User: The target is a fatty acid kinase subunit A-like middle domain-containing protein from Bacillota: MLEFKYDTQLLIEGEDLDEDVISRYFTENFKGDCLLAVGDEELIKIHFHTNEPWKVLEYCATLGEIYDIVVEDMDRQSRGLKG

The starting design is a 65-residue minibinder: MSPEELYQIAKRYLHEVIRIGKEQGKSRREIAALLNELFDLKERNQPKTPEEAIAFFDGFLESIR

This is the structural model for those sequences.
């Protein structure tokens, strides 16, 4: 049983993006682990394990255009199901 | 190796992918595809040790040079 079941990945395209600011916001505001927020001022790749992926998507959408969005339920996958 | 340790290693390689892509004149869209590809390799191979992770990521960097 996983503590955080949703593998959440997306790209953010925008302006004045700051991976350190974004990483800190995730750490301070969202429960999860395995955080990656990597990129430059115009493009950030997000990876995060969380139980509340909708909150992550909502925040990231305020920063720019979000796309290539993947949310997969890893608990279901561990049981041989589609997540 | 802990999941956090693996992601710290991956972070360094993602920064390298961005740096190399920019040096090669790749578009933002092309660099995004490379970042996604590295993540797909990490998820499929699930390295168990730092040495395995580094080997996979080094191989990816060589493949894009």
């Amino acid at each position: 049983m996983l503590e955080f079941k949703y593998d959440t990945q997306l790209l953010i395209e925008g302006e004045d993006l700051d991976e350190d600011v974004i990483s800190r916001y995730f750490t301070e505001n969202f429960k999860g682990d395995c955080l990656l927020a990597v990129g430059d001022e115009e493009l950030i790749k997000i990876h995060f394990h969380t139980n509340e992926p909708w909150k992550v998507l909502e925040y990231c959408a305020t920063l720019g255009e979000i796309y290539d969005i993947v949310v997969e339920d890893m608990d279901r996958q561990s049981r041989g199901l589609k997540g | 190796m802990s999941p956090e340790e693996l992601y710290q290693i991956a972070k360094r390689y993602l920064h390298e992918v961005i740096r190399i892509g920019k040096e090669q004149g790749k578009s933002r869209r092309e660099i995004a595809a490379l970042l996604n590809e590295l993540f797909d390799l990490k998820e499929r191979n699930q390295p168990k040790t730092p040495e395995e992770a580094i080997a996979f990521f080094d191989g990816f960097l060589e493949s894009i040079r």

How does it sit on the target?

Expert: All structures and outcomes here are computed predictions, so real binding may differ. Two binder helices lie across the target's strands. On helix 1, Y7, K11, L14 and I18 cover a patch around target L36 and V38, while H15 and K22 reach target E19 and D40. On helix 2, R28 pairs with target E13 and E42, A32 rests on target L43, N36 hydrogen-bonds to target K45 and D68, and F39 lies against target Q9, L36, K45 and H47.

User: What would you expect from A10Y/N36T in the binder?

Expert: Weaker predicted binding. Y10 sits more fully on target L36, but T36 loses the hydrogen bonds to target K45 and D68, and binder Y7 leaves target H47. Either mutation could be responsible. The start remains the running best.

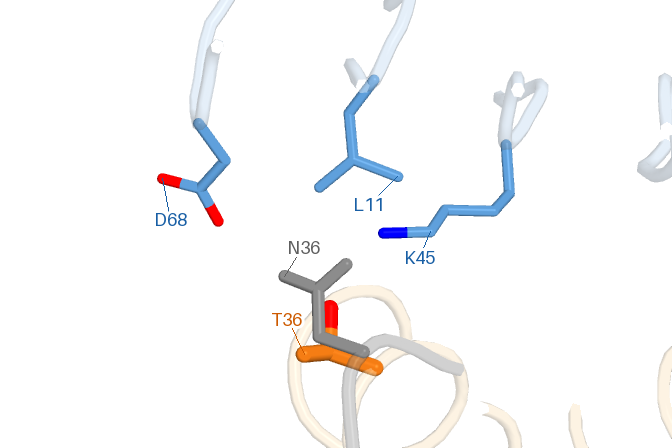
N36T beside target L11, K45 and D68, with the old side chain gray, the new one orange and target residues blue. These views use one predicted model apiece and draw its polar contacts as dashes; the text follows the consensus of the predictions, so the two can differ.

User: How would you describe the impact of L14R?

Expert: Strongly negative in the prediction, so it is dropped. Leucine rests on target V38, whereas the arginine variant cannot be placed reliably. A charge probably suits this hydrophobic patch poorly.

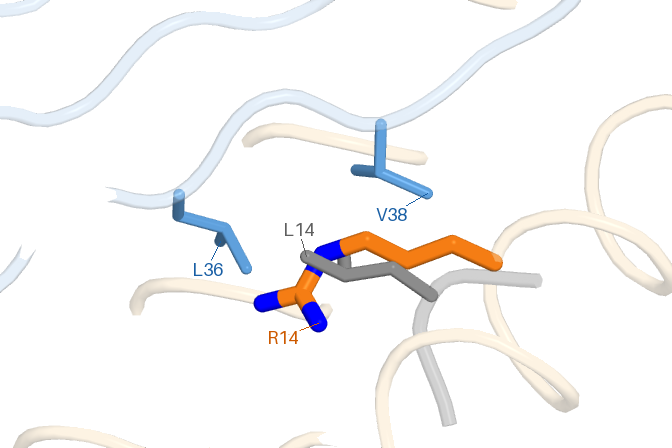
L14R with target L36 and V38.

User: Is binding gained or reduced with A32G?

Expert: Gained, as modelled. Glycine only grazes target L11 and L43, and binder R28 leaves L43, but binder L35 now meets target K45. Removing the methyl group may let helix 2 settle differently. This variant becomes the running best.

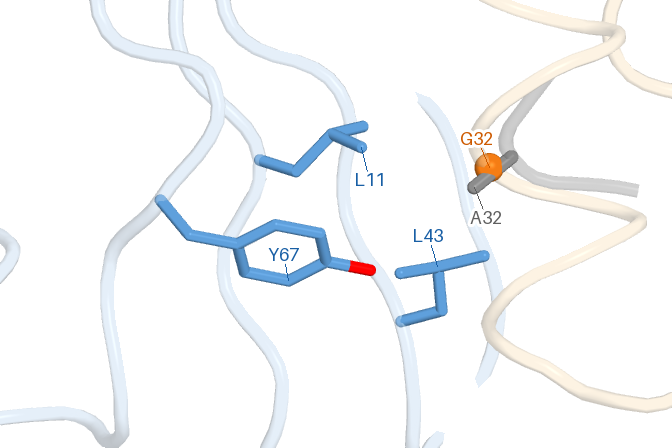
A32G with target L11, L43 and Y67.

User: What should I expect from N36Y/F39S?

Expert: Weaker computed binding, so neither stays. Y36 trades asparagine's hydrogen bonds for ones to the backbone of target Q9, L10 and D68, and adds packing. S39 merely brushes target Q9 and K45, giving up the ring's broad contact. The two effects cannot be separated here.

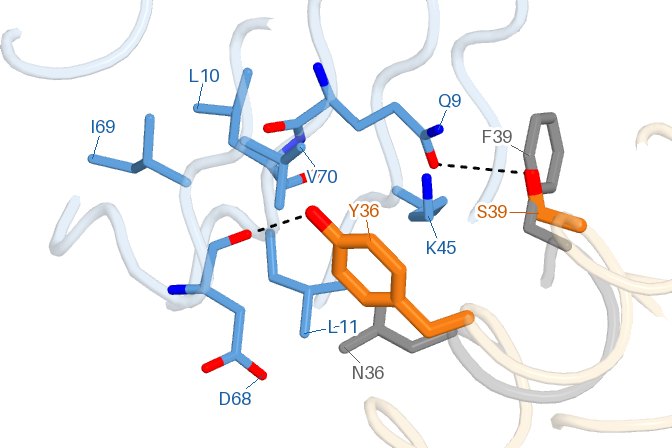
N36Y/F39S with target Q9, L10, L11, K45, D68 and V70.

User: What is the impact of R28K?

Expert: Predicted to be negligible. Lysine keeps arginine's salt bridge to target E13 and its contact with target E42, so either positive side chain seems to serve. R28 stays.

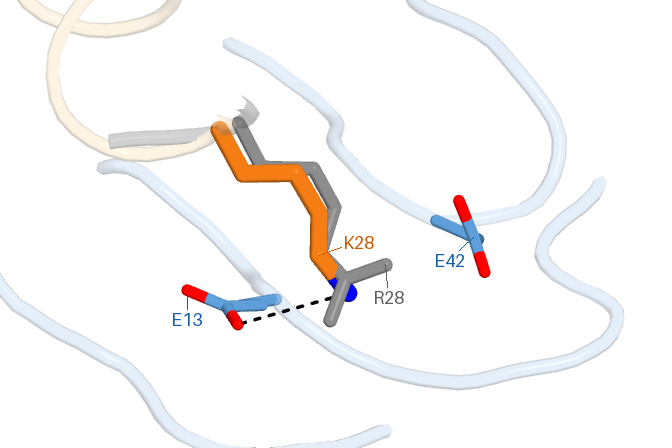
R28K with target E13 and E42.

User: Does Y7I/G32Y gain or lose binding?

Expert: It is predicted to lose a great deal. I7 keeps target C34 and L36 but no longer reaches H47. Y32 lies on target L11 and L43, while binder I31 and L35 lose target L43 and K45, respectively. The bulky ring may prop helix 2 away, though Y7I could contribute too. Neither is kept.

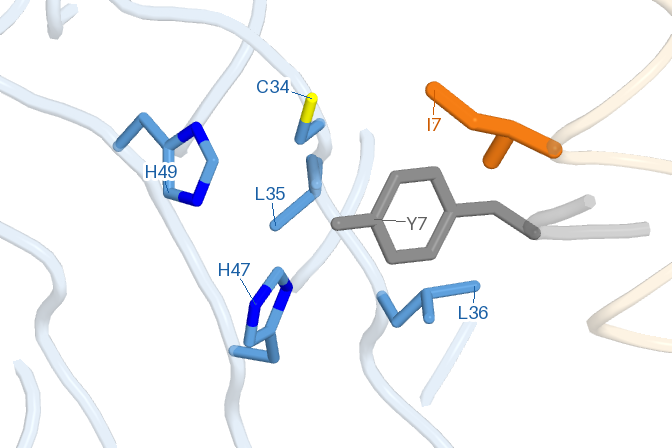
Y7I with target C34, L36 and H47.

User: What would you expect with E43R?

Expert: Roughly unchanged binding, as computed. Arginine replaces a like-charge approach to target D7 with salt bridges to target D7 and E72 and a hydrogen bond to Q77. Binder Y7 loses target H47. The attractive new pairings bring no clear benefit, and E43 stays.

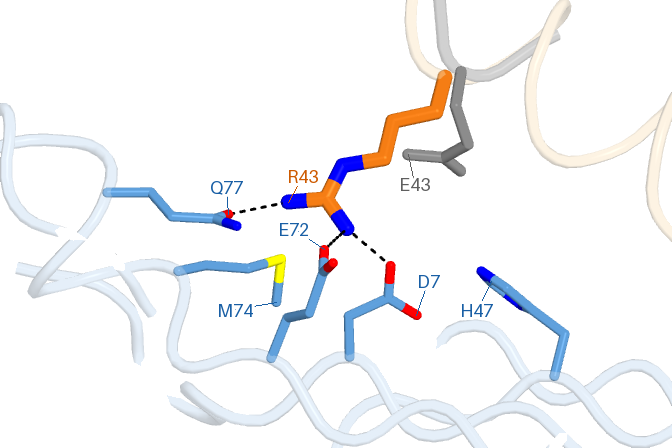
E43R with target D7, H47, E72 and Q77.

User: How would you describe the effect of Y7F/L14M?

Expert: Positive in the prediction, making this the running best. F7 gives up tyrosine's contacts with target C34 and H47 and only skims target L35 and L36. M14 keeps target L36 and V38 and extends to K45. Its flexible, nonpolar chain may fit better, but neither mutation is tested alone.

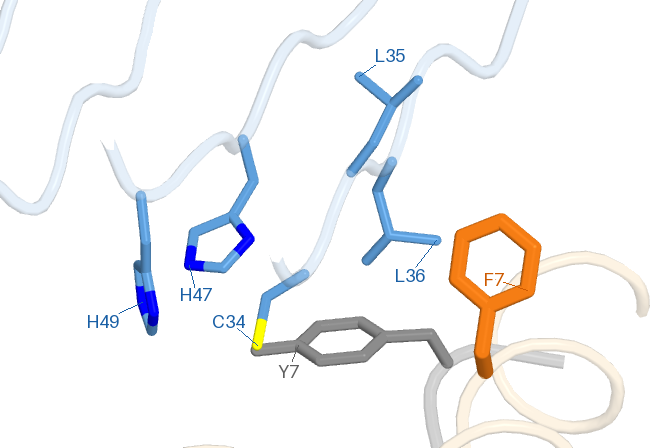
Y7F with target C34, L35, L36 and H47.

User: Is binding gained or reduced with R28Y?

Expert: Neither, by prediction. The salt bridge to target E13 and a hydrogen bond to the target G14 backbone disappear. Tyrosine instead hydrogen-bonds to target D40 and E42 and leans on L43, which may compensate. R28 stays.

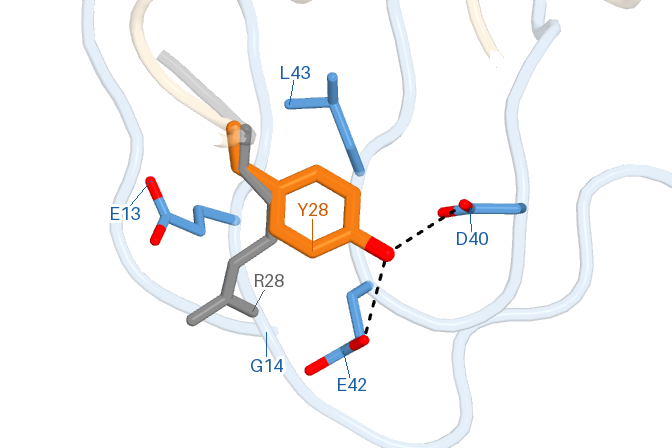
R28Y with target E13, G14, D40, E42 and L43.

User: What would R29H do?

Expert: Binding is expected to stay about level. Both side chains rest against target Y67 from helix 2, so that contact apparently does not need arginine. The running best is unchanged.

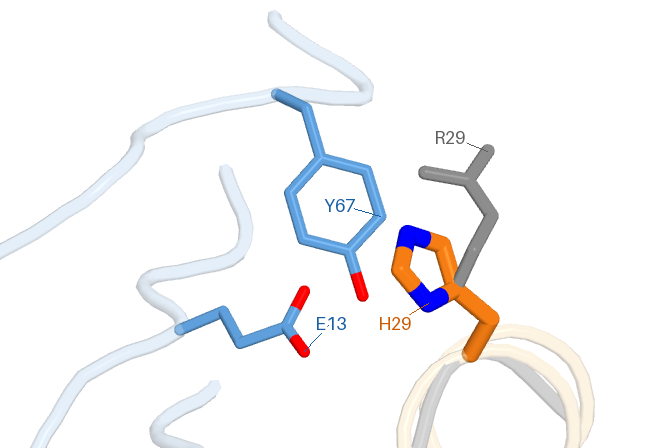
R29H with target E13 and Y67.

User: And the impact of F39T?

Expert: Negligible, as modelled. Threonine loses the ring's contact with target H47 but keeps target K45 and hydrogen-bonds to target Q9, while binder E43 gains a hydrogen bond to H47. Polar contacts may offset the lost packing. F39 stays.

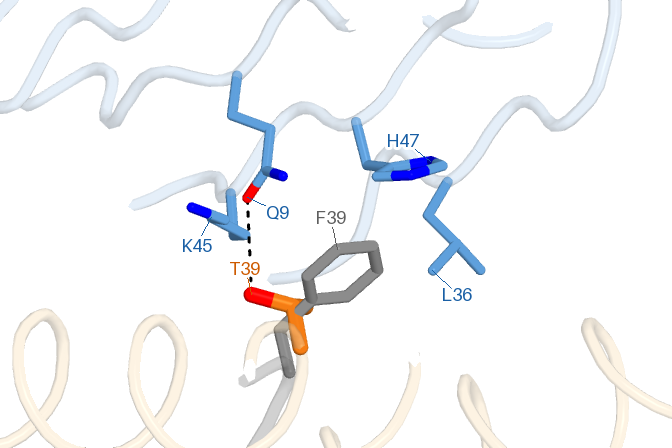
F39T with target Q9, K45 and H47.

User: Does binding rise or fall with F7R?

Expert: It is predicted to rise, and R7 joins the running best. Where phenylalanine skims target L35 and L36, arginine settles against C34 in a target loop. Binder E43 also no longer sits near the like charge of target D7. Either change may help, and no salt bridge from R7 appears.

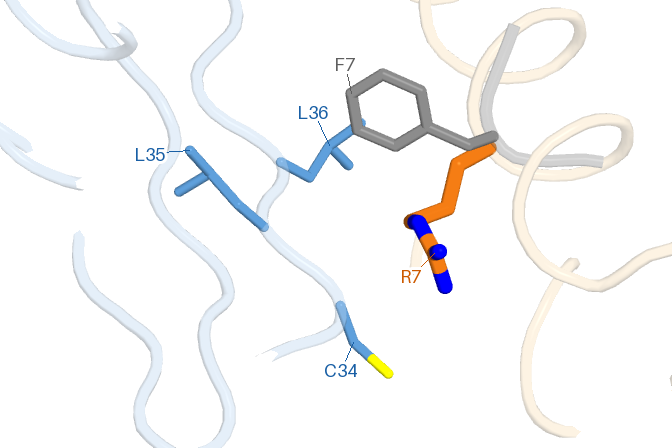
F7R with target C34, L35 and L36.

User: What would you expect from F39H?

Expert: Little change in predicted binding. The smaller ring holds target K45 and H47 but lets go of Q9 and L36, and binder M14 loses target K45. Those losses seem tolerable, but the variant is not carried forward.

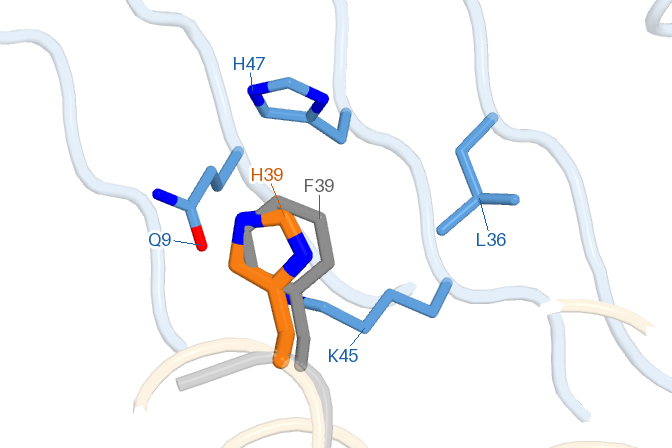
F39H with target Q9, L36, K45 and H47.

User: How would you describe the impact of F56L?

Expert: Positive, as computed, so it enters the running best. Neither side chain at this helix 3 position steadily touches the target, and binder M14 loses target K45. The contacts do not explain the gain.

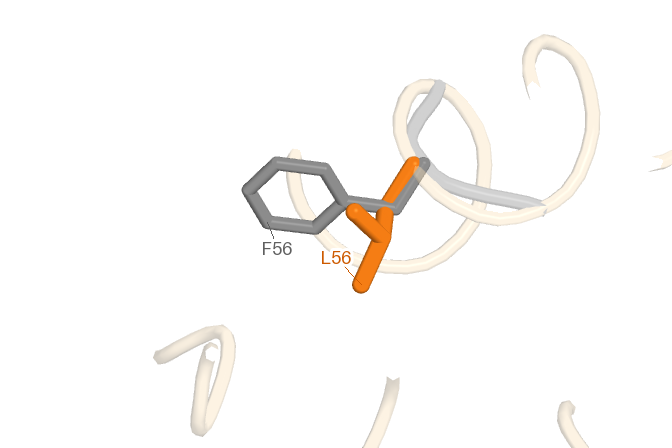
F56L, with no target residue near enough to draw.

User: Is binding gained or reduced with R28K/I31T?

Expert: Neither, in the prediction. K28 preserves the salt bridge to target E13, T31 rests on target L43 as isoleucine does, and binder I18 adds contact with target D40. The replacements appear to do much the same jobs, and neither is kept.

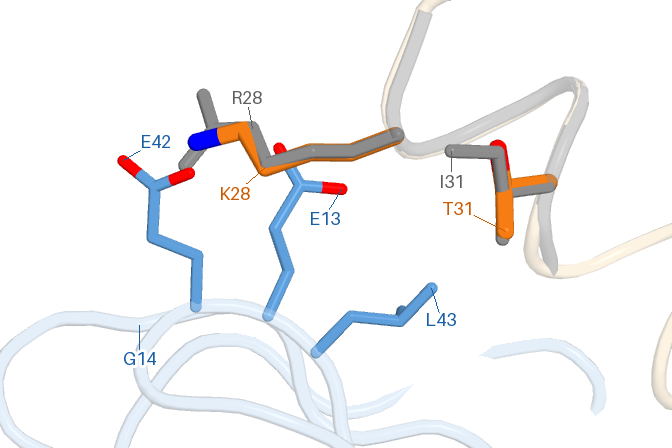
R28K/I31T with target E13, E42 and L43.

User: What should I expect from K22R?

Expert: About the same modelled binding. Arginine keeps the salt bridge to target D40 and adds one to E42 nearby. Competition from water may limit its value. K22 stays.

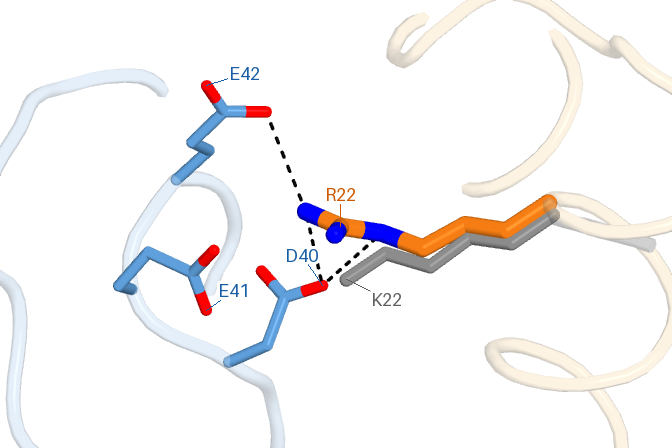
K22R with target D40, E41 and E42.

User: Which design comes out best overall?

Expert: The variant carrying Y7R/L14M/A32G/F56L, which is predicted to bind far better than the start, with a confidently modelled interface: MSPEELRQIAKRYMHEVIRIGKEQGKSRREIGALLNELFDLKERNQPKTPEEAIALFDGFLESIR

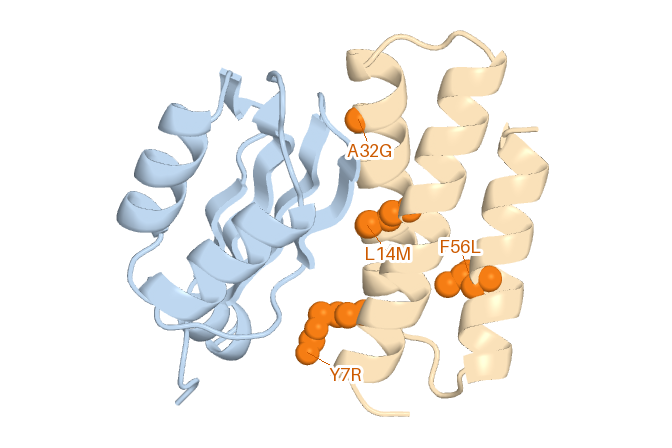
The final complex, with the target pale blue, the binder pale orange and side chains that differ from the start as orange spheres.

User: What does this target want from a binder?

Expert: The predictions favor nonpolar cover for target L36 and V38 from binder position 14, with methionine in the best design, and arginine at position 7 against target C34. Around these, binder K11 and H15 meet target E19, and binder K22 pairs with target D40.

On helix 2, they favor glycine at 32, with binder I31 and L35 on target L43 and K45. Asparagine at 36 seems worth keeping for its hydrogen bonds to target K45 and D68, although both replacements come with a second mutation. Position 28 accepts arginine, lysine or tyrosine, and 39 accepts phenylalanine, histidine or threonine. Away from the interface, leucine is preferred to phenylalanine at 56.

The predictions argue against arginine at 14 and, less certainly, bulk at 32. Extra salt bridges from positions 22 and 43 bring no clear predicted gain.